The target is glutamine--fructose-6-phosphate aminotransferase [isomerizing] (glmS) from Sulfurisphaera tokodaii.

Target sequence: VIEEIKNAERVIVIGAGTSYHAGLYFSIELNRLGINSLPVIASEYYNVRSKKGDLVFAISQSGETIDVLQGIRMMRNSGAKIISLTNVIESAIARESDYKIYMRAGPEIGVAATKTFTTQLASILFILSVLKKENLKKMEK

Starting antibody Fv, with heavy (HC) and light (LC) chains each numbered sequentially: VH: QLQLQESGPGLVKPSETLTLTCTVSGGSISSYTYYWVWIRQPPGKGLEWIGHIRYRGRTNYNPSLKSRVTVSVDTSKNQFSLKLNSVAATDTALYYCARTDYHDSGVAFDIWGQGTLVTVSS VL: QSALTQPASVSGSPGQSITISCTGTSSDVGSFNNVSWYQQHPGKAPELMIYKVSNRPSGVSDRFSGSKSGNTASLTISGLQAEDEADYYCSSYAGSYTWVFGGGTKLTVL

Predicted structure:
């Protein structure tokens, strides 16, 4: 997963509602690390032209968000590879993804009872921490 | 407290156009996270999904009805509407409006109107 | 049609468990975890009982449970009660922003 993010020509981050906001944060931090990234509101996926070399990072707690699912189907048909971040093994989005990250197996940051955003953000922060560590290694002689 | 109420004619002649309106109260129709849905049920028979309208006015329809169906929204009146062209006796049904609960990517019709009976008869 | 197949009727005695099946295809029930179940009492609008295969909305009894295997979803009602006598419909996402319903099952409580 990390190697795919590093090697992508562009990382498209797609999510609906609060998942979009988690994806926006991720996209901003990826750009700060020098990784070209575009955040996409899932309901607006029609406005995004994808291509081979793009990597789509799809955020969906249930893995069944229809706008995300239809967006990744369109983008995969245009040659993009798909990484999913979901809570559900064997969800539609996970099954249609090339690579899968499950939030239930990721690190826990928040303690709130129903925090979908918090678990998404925790997973994103973990991915970013690994990318930052890898970036520092590259800068060393 | 979101509620849906169907309104429209109870009787429509064959070959004419049926127009129904659903009024949304206790919430906004402008939310980009919900789908506004039409479903019908012929007397004594099962449910049939007709179609819906979603964010930015995008619509999707049951393929068997697609050539005759239009769903639209009027945000100023907090309403959405069904237009069914060229009706026949087989279009006699209870017509429900409903909302798709989009929360956490769930796709279920969680709020229903009471239904309005439309009879197609000369 | 692409309609989901349900038995026309099922019956059970109070206190028993019953299961209603909903069989689709690899393009709907088999592809998506978006099966929902609705209870409809006579003269009333349908009411959501189960969504996303196995989730219960707030206020729905834990006697109602859902599951899926392959192209077939199931609704199970345990501890059957007289008020459970109703029509039950399944629904599934069918791709391309479309939905399909099952034909309905009449549950009789004996």
């Amino acid at each position: 997963v990390i190697e795919e993010i590093k090697n992508a020509e562009r990382v498209i981050v797609i999510g609906a509602g609060t998942s979009y906001h988690a994806g926006l944060y991720f996209s901003i931090e990826l750009n700060r690390l020098g990784i070209n990234s575009l955040p996409v509101i899932a309901s607006e996926y029609y406005n995004v032209r994808s291509k081979k070399g793009d990597l789509v990072f799809a955020i969906s707690q249930s893995g069944e968000t229809i706008d995300v699912l239809q967006g990744i189907r369109m983008m995969r048909n245009s040659g993009a590879k798909i990484i999913s971040l979901t809570n559900v093994i064997e969800s539609a989005i996970a099954r249609e993804s090339d690579y899968k990250i499950y939030m239930r197996a990721g690190p826990e940051i928040g303690v709130a009872a129903t925090k979908t955003f918090t678990t998404q953000l925790a997973s994103i922060l973990f991915i970013l921490s690994v990318l930052k560590k890898e970036n520092l290694k590259k800068m060393e002689k | 407290q979101l509620q849906l109420q169907e309104s429209g004619p109870g009787l429509v002649k064959p070959s004419e156009t049926l127009t129904l309106t659903c009024t949304v109260s206790g919430g906004s129709i402008s939310s980009y996270t919900y789908y506004w849905v039409w479903i019908r049920q012929p007397p004594g028979k099962g449910l049939e999904w007709i179609g819906h309208i979603r964010y930015r006015g995008r619509t999707n329809y049951n393929p068997s009805l697609k050539s005759r169906v239009t769903v639209s929204v009027d945000t100023s009146k907090n309403q959405f509407s069904l237009k069914l062209n060229s009706v026949a006796a087989t279009d006699t049904a209870l017509y429900y409006c409903a909302r798709t609960d989009y929360h956490d990517s769930g796709v279920a019709f969680d709020i229903w109107g009471q239904g309005t009976l439309v009879t197609v008869s000369s | 049609q692409s309609a989901l197949t349900q038995p026309a009727s099922v019956s059970g005695s109070p206190g028993q468990s019953i299961t209603i099946s909903c069989t689709g295809t690899s393009s709907d029930v088999g592809s998506f975890n978006n099966v929902s179940w609705y209870q409809q009492h006579p003269g009333k609008a349908p009411e959501l009982m189960i969504y996303k295969v196995s989730n219960r909305p707030s206020g729905v009894s834990d006697r109602f449970s859902g599951s899926k295997s392959g192209n077939t979803a199931s609704l199970t009602i345990s501890g059957l009660q007289a008020e459970d006598e109703a029509d039950y419909y399944c629904s599934s996402y069918a791709g391309s922003y479309t939905w399909v319903f099952g034909g309905g099952t009449k549950l009789t409580v004996l």

All structures and binding effects here are computed predictions, and none has been measured.

Step 1, LC F32->H with LC N34->K, is a large predicted regression from the starting design. Both positions lie in CDR-L1, where LC F32 rests against target L69 and R73, and LC N34 hydrogen-bonds to the backbone of target E64. The variant cannot be placed reliably on the target. Histidine may be too polar for the first site, or lysine too long for the second, but the effects cannot be separated. The starting design remains the current lead.

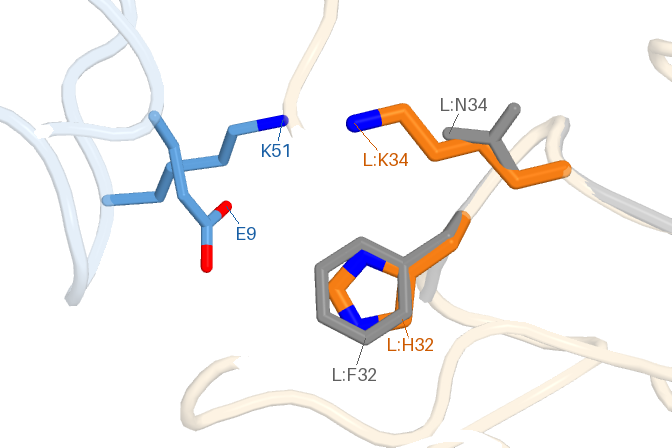
LC F32->H and LC N34->K near target E9 and K51, with the old binder laid onto the new pose, old side chains in gray, new ones in orange and target residues in blue. Throughout, dashed lines are the polar contacts of just the one model drawn; the discussion ignores those that don't recur across predictions.

In step 2, the variant with LC F32->Y and LC N34->L is predicted to bind the target better. LC Y32 keeps a ring against target L69, reaches target A92 and hydrogen-bonds to target R73. LC L34 trades the asparagine's backbone hydrogen bond for packing against target E64 and I66. Elsewhere, LC Y93 loses its hydrogen bond to target Q70. The added nonpolar contact and the new bond plausibly outweigh the losses, though neither swap can take the credit alone. Both are carried into the current lead.

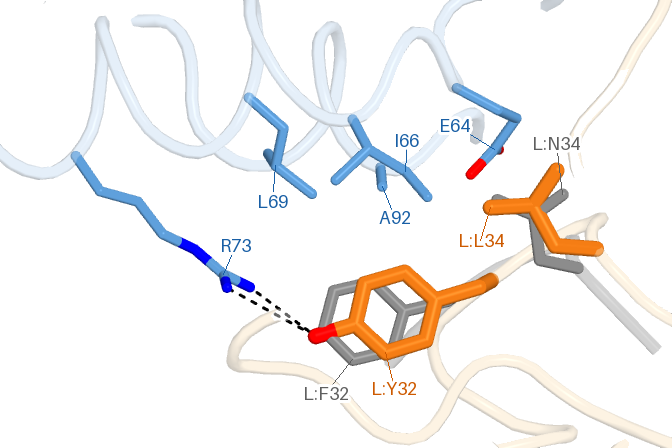
LC F32->Y and LC N34->L with target E64, I66, L69, R73 and A92.

With LC L34->I in step 3, modelled binding worsens. Isoleucine touches target E64 and I66 just as leucine does, so the local contacts do not explain the drop. Farther away, HC D104 loses hydrogen bonds to target Q61 and T65, HC Y102 moves from target D67 to A16 and T65, and HC Y35 gains a bond to target D67. Branching closer to the backbone may seat the loop differently. The current lead keeps leucine.

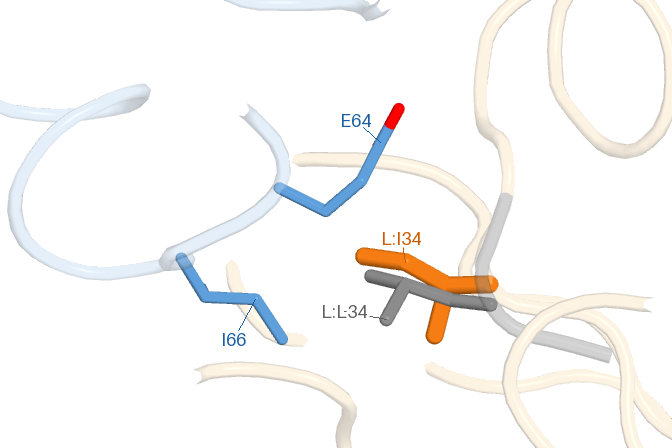
LC L34->I with target E64 and I66.

Step 4, a quick pass on HC R54->T, seems binding-neutral in the prediction. This CDR-H2 arginine only grazes target D67, and threonine makes no lasting contact, so there is probably little to lose. HC Y32 picks up contacts with target I41 and S43, and HC Y35 bonds to target D67, without a net benefit. The swap is not carried forward.

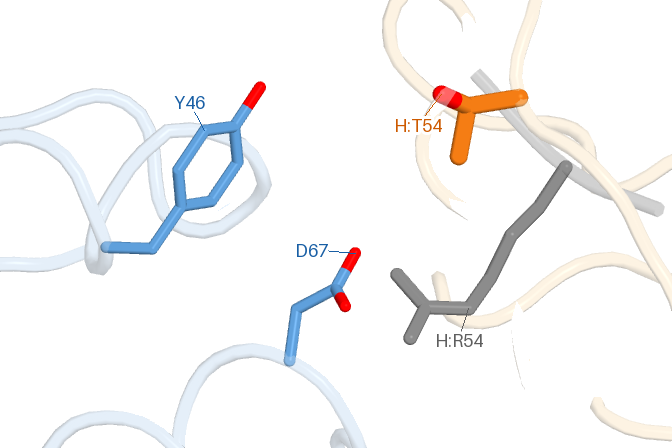
HC R54->T with target Y46 and D67.

In the HC R54->W variant of step 5, predicted recognition of the target is poorer. Tryptophan makes more contact than arginine, lying against target S43 and E44 and hydrogen-bonding to target Y46, but the binder shifts. HC Y35 and HC R58 gain contacts, while HC R56 loses its packing against target E44 and LC N33 loses a backbone hydrogen bond to target E64. The bulky ring may fit only at a cost to the rest of the interface. The current lead is unchanged.

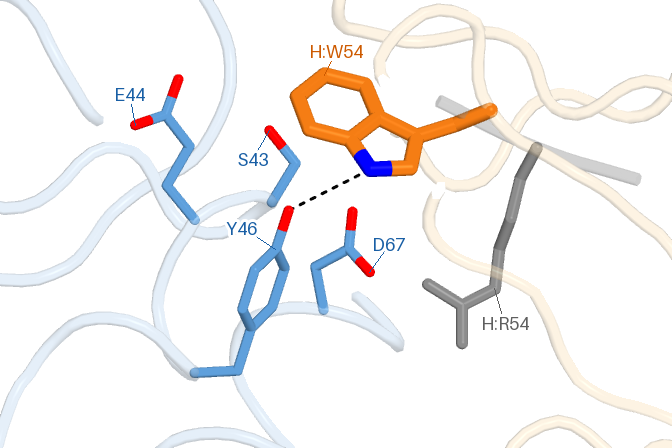
HC R54->W with target S43, E44, Y46 and D67.

Step 6, LC S31->I with LC L34->N, is computed as a steep regression from the current lead. In that design, LC S31 makes a backbone hydrogen bond to target R95, and LC L34 covers target E64 and I66. The variant has no dependable binding geometry. Losing the leucine's packing could matter, as could crowding CDR-L1 with isoleucine. Since the starting design docks with LC N34, asparagine there does not always prevent a complex from being predicted. Neither swap is kept.

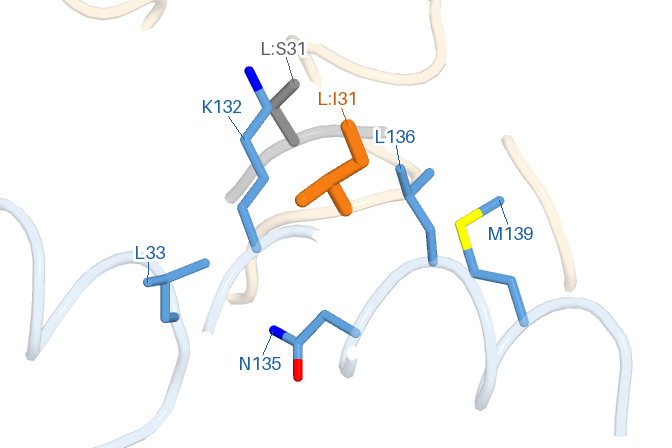
LC S31->I, with the old binder laid onto the new pose, near target L33, K132, N135, L136 and M139.

In step 7, the variant with LC N33->K and LC L34->N is expected to bind far worse. LC N33 normally sits against target E64 and hydrogen-bonds to it through both backbone and side chain, so these swaps change two neighbors of the same glutamate. Lysine might seem a good match for its charge, yet no convincing complex emerges. A short polar side chain may suit the spot better, but the accompanying loss of leucine leaves the cause open. Both swaps are dropped.

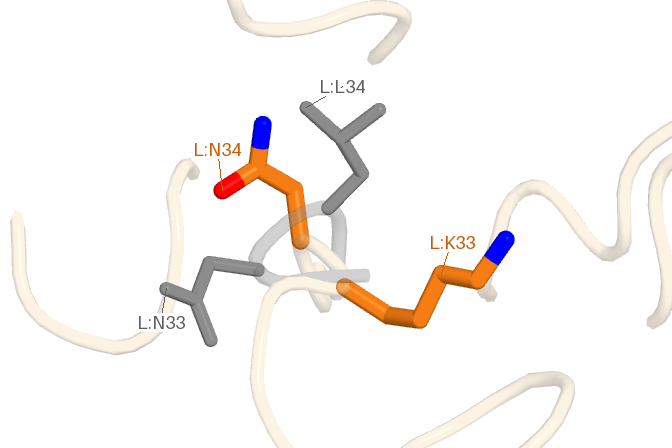
LC N33->K and LC L34->N, with the old binder laid onto the new pose and no target residue close enough to draw.

With HC R54->Y in step 8, predicted binding improves. In place of arginine's glancing contact with target D67, tyrosine both packs against and hydrogen-bonds to target S43 and E44. HC Y32 also gains contacts with target I41, S43 and E44, although HC R56 gives up its packing against target E44. Together, the swaps at this position suggest a matter of fit: threonine falls short, tryptophan reaches but displaces the binder, and a single ring with a hydroxyl suits the polar patch. HC Y54 joins the current lead.

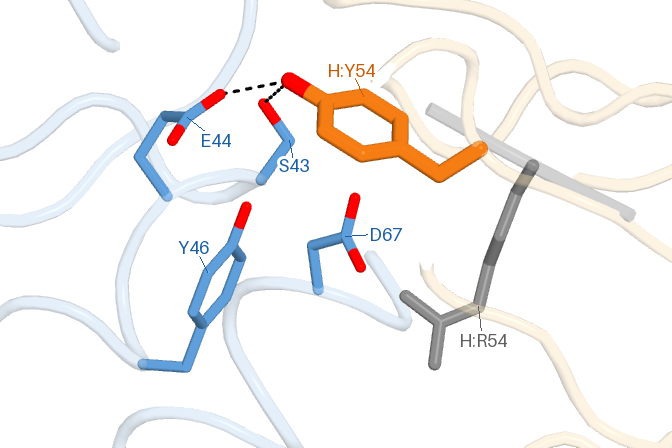
HC R54->Y with target S43, E44, Y46 and D67.

Step 9, a quick pass on HC R58->Y, seems to hurt modelled binding severely. This CDR-H2 arginine links several parts of the target, with a hydrogen bond to the S43 backbone, packing against Y46 and a salt bridge to D67. With tyrosine, the binder finds no trustworthy placement. A rigid, neutral ring presumably cannot reproduce arginine's reach, charge and hydrogen bonding. Arginine stays.

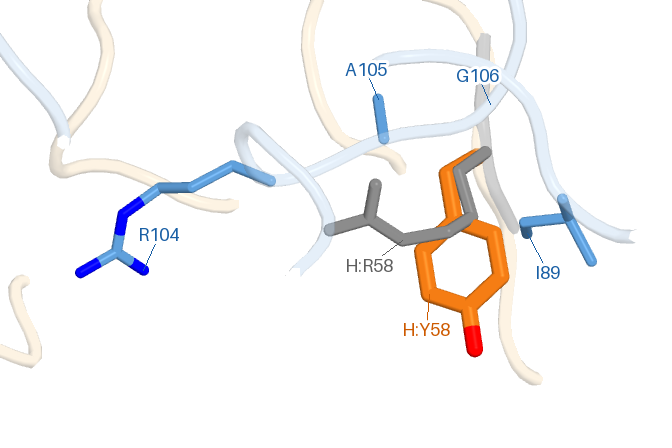
HC R58->Y, with the old binder laid onto the new pose, near target I89, R104, A105 and G106.

In the LC K52->S variant of step 10, predicted recognition of the target is intact. The CDR-L2 lysine only brushes target S62, and serine has no steady partner. HC Y102 gains contacts with target A16, T65 and I66, while hydrogen bonds from HC D104 to target T65 and from LC Y93 to target Q70 disappear. The position appears peripheral, and with no net gain the current lead retains lysine.

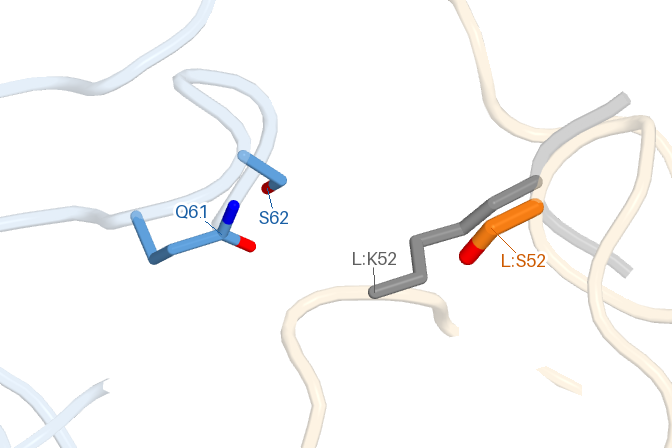
LC K52->S with target Q61 and S62.

Step 11, HC H103->G, is a predicted improvement on the current lead. The CDR-H3 histidine leans on target A16, whereas glycine scarcely reaches target A16 and T65. Next door, however, HC Y102 gains a backbone-to-backbone hydrogen bond with target D67. HC R56 also regains packing against target E44, while HC Y32 loses contact with that residue and HC V107 leaves target I66. Glycine's small size and flexibility may let the loop's main chain settle against the target. The swap is carried forward.

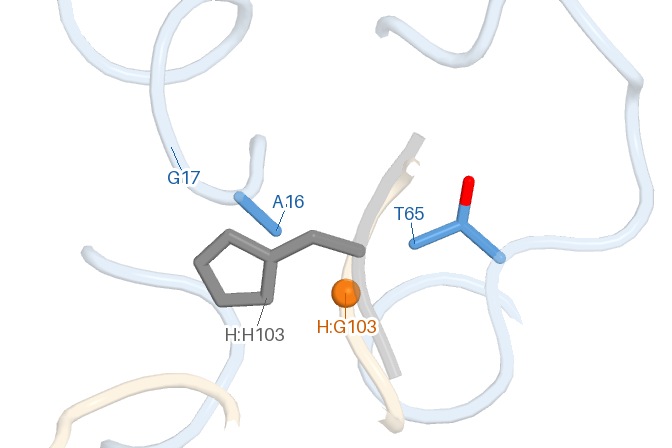
HC H103->G with target A16, G17 and T65.

In step 12, the LC Y93->V variant is predicted to bind the target worse. The CDR-L3 tyrosine lies against target I66 and hydrogen-bonds to target Q70. Valine cannot make that bond and hardly reaches the isoleucine. Nearby, LC W99 loses target I66 and LC Y97 loses its packing against target Y45, suggesting that the ring helps support an aromatic cluster. New hydrogen bonds from HC R58 and HC D104 apparently do not compensate, and tyrosine stays.

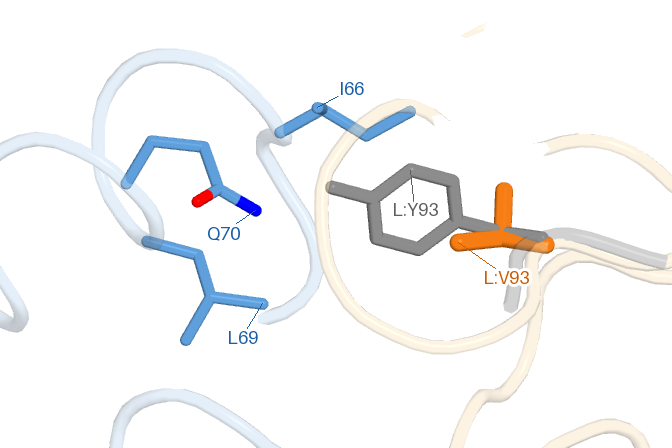
LC Y93->V with target I66, L69 and Q70.

With HC Y102->K in step 13, computed binding worsens. The CDR-H3 tyrosine packs against target I66 and shares a backbone hydrogen bond with target D67. Lysine keeps that bond, adds another to the target I66 backbone, and forms a salt bridge and packing contact with target D67. However, the ring's packing is gone, HC Y35 loses its hold on target D67, and HC R58 loses its bond to target S43. Lysine may be competing for an aspartate that already has good partners. The swap is set aside.

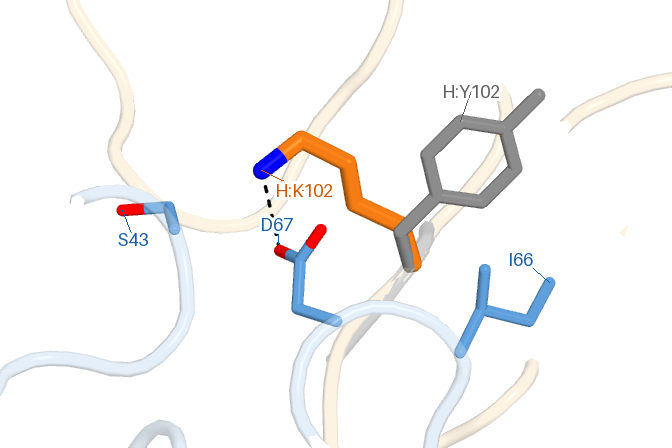
HC Y102->K with target S43, I66 and D67.

Step 14, a quick pass on HC R58->F, seems to hurt predicted binding badly. In the current lead, the arginine bonds to the backbone of target S43 and rests against target Y46. Phenylalanine has neither charge nor a side-chain hydrogen-bond donor, and the variant yields no reliable complex. As with tyrosine, a ring appears to be a poor substitute for arginine's polar tip, so HC R58 remains.

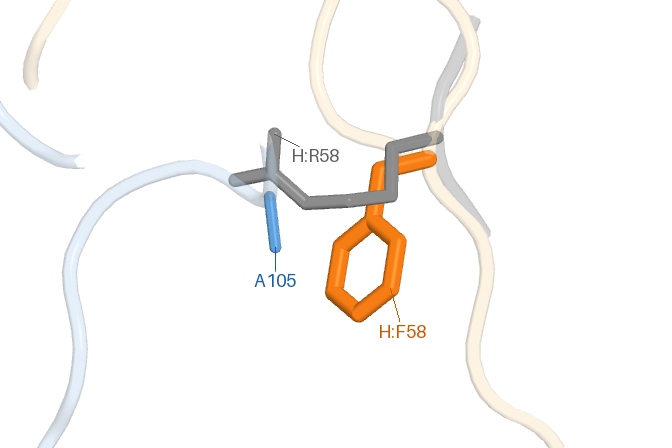
HC R58->F, with the old binder laid onto the new pose, near target A105.

The best design overall comes from step 11 and carries LC F32->Y, LC N34->L, HC R54->Y and HC H103->G. It is predicted to bind far better than the start, with a confidently modelled interface.

Final sequence: VH: QLQLQESGPGLVKPSETLTLTCTVSGGSISSYTYYWVWIRQPPGKGLEWIGHIYYRGRTNYNPSLKSRVTVSVDTSKNQFSLKLNSVAATDTALYYCARTDYGDSGVAFDIWGQGTLVTVSS VL: QSALTQPASVSGSPGQSITISCTGTSSDVGSYNLVSWYQQHPGKAPELMIYKVSNRPSGVSDRFSGSKSGNTASLTISGLQAEDEADYYCSSYAGSYTWVFGGGTKLTVL

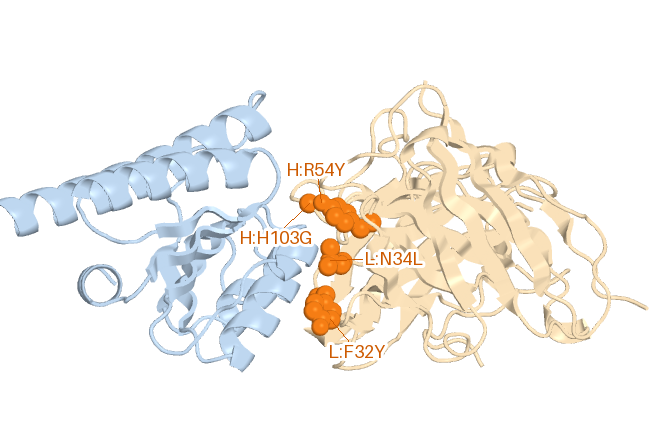
The whole final complex, with the target in pale blue, the binder in pale orange and side chains that differ from the start as orange spheres.

The predictions favor a binder that surrounds target I66 with nonpolar and aromatic side chains: LC L34, LC Y93, LC Y97, LC W99 and HC Y102. Beside it, target D67 takes hydrogen bonds from HC Y35, LC Y97 and the HC Y102 backbone, the last apparently helped by glycine at HC 103. On one flank, target S43, E44 and Y46 are best served by tyrosine at HC 54 and arginine at HC 58, with HC R56 supplying a salt bridge to target E44. On the other, the favored design sets LC Y32 against target L69, R73 and A92, and the short, polar LC N33 against target E64.

The predictions argue against tyrosine or phenylalanine at HC 58, tryptophan at HC 54, isoleucine at LC 34, valine at LC 93 and lysine at HC 102. They also disfavor the paired CDR-L1 swaps that put lysine or asparagine at LC 34. A new contact, even a salt bridge, has to be weighed against the contacts it displaces elsewhere.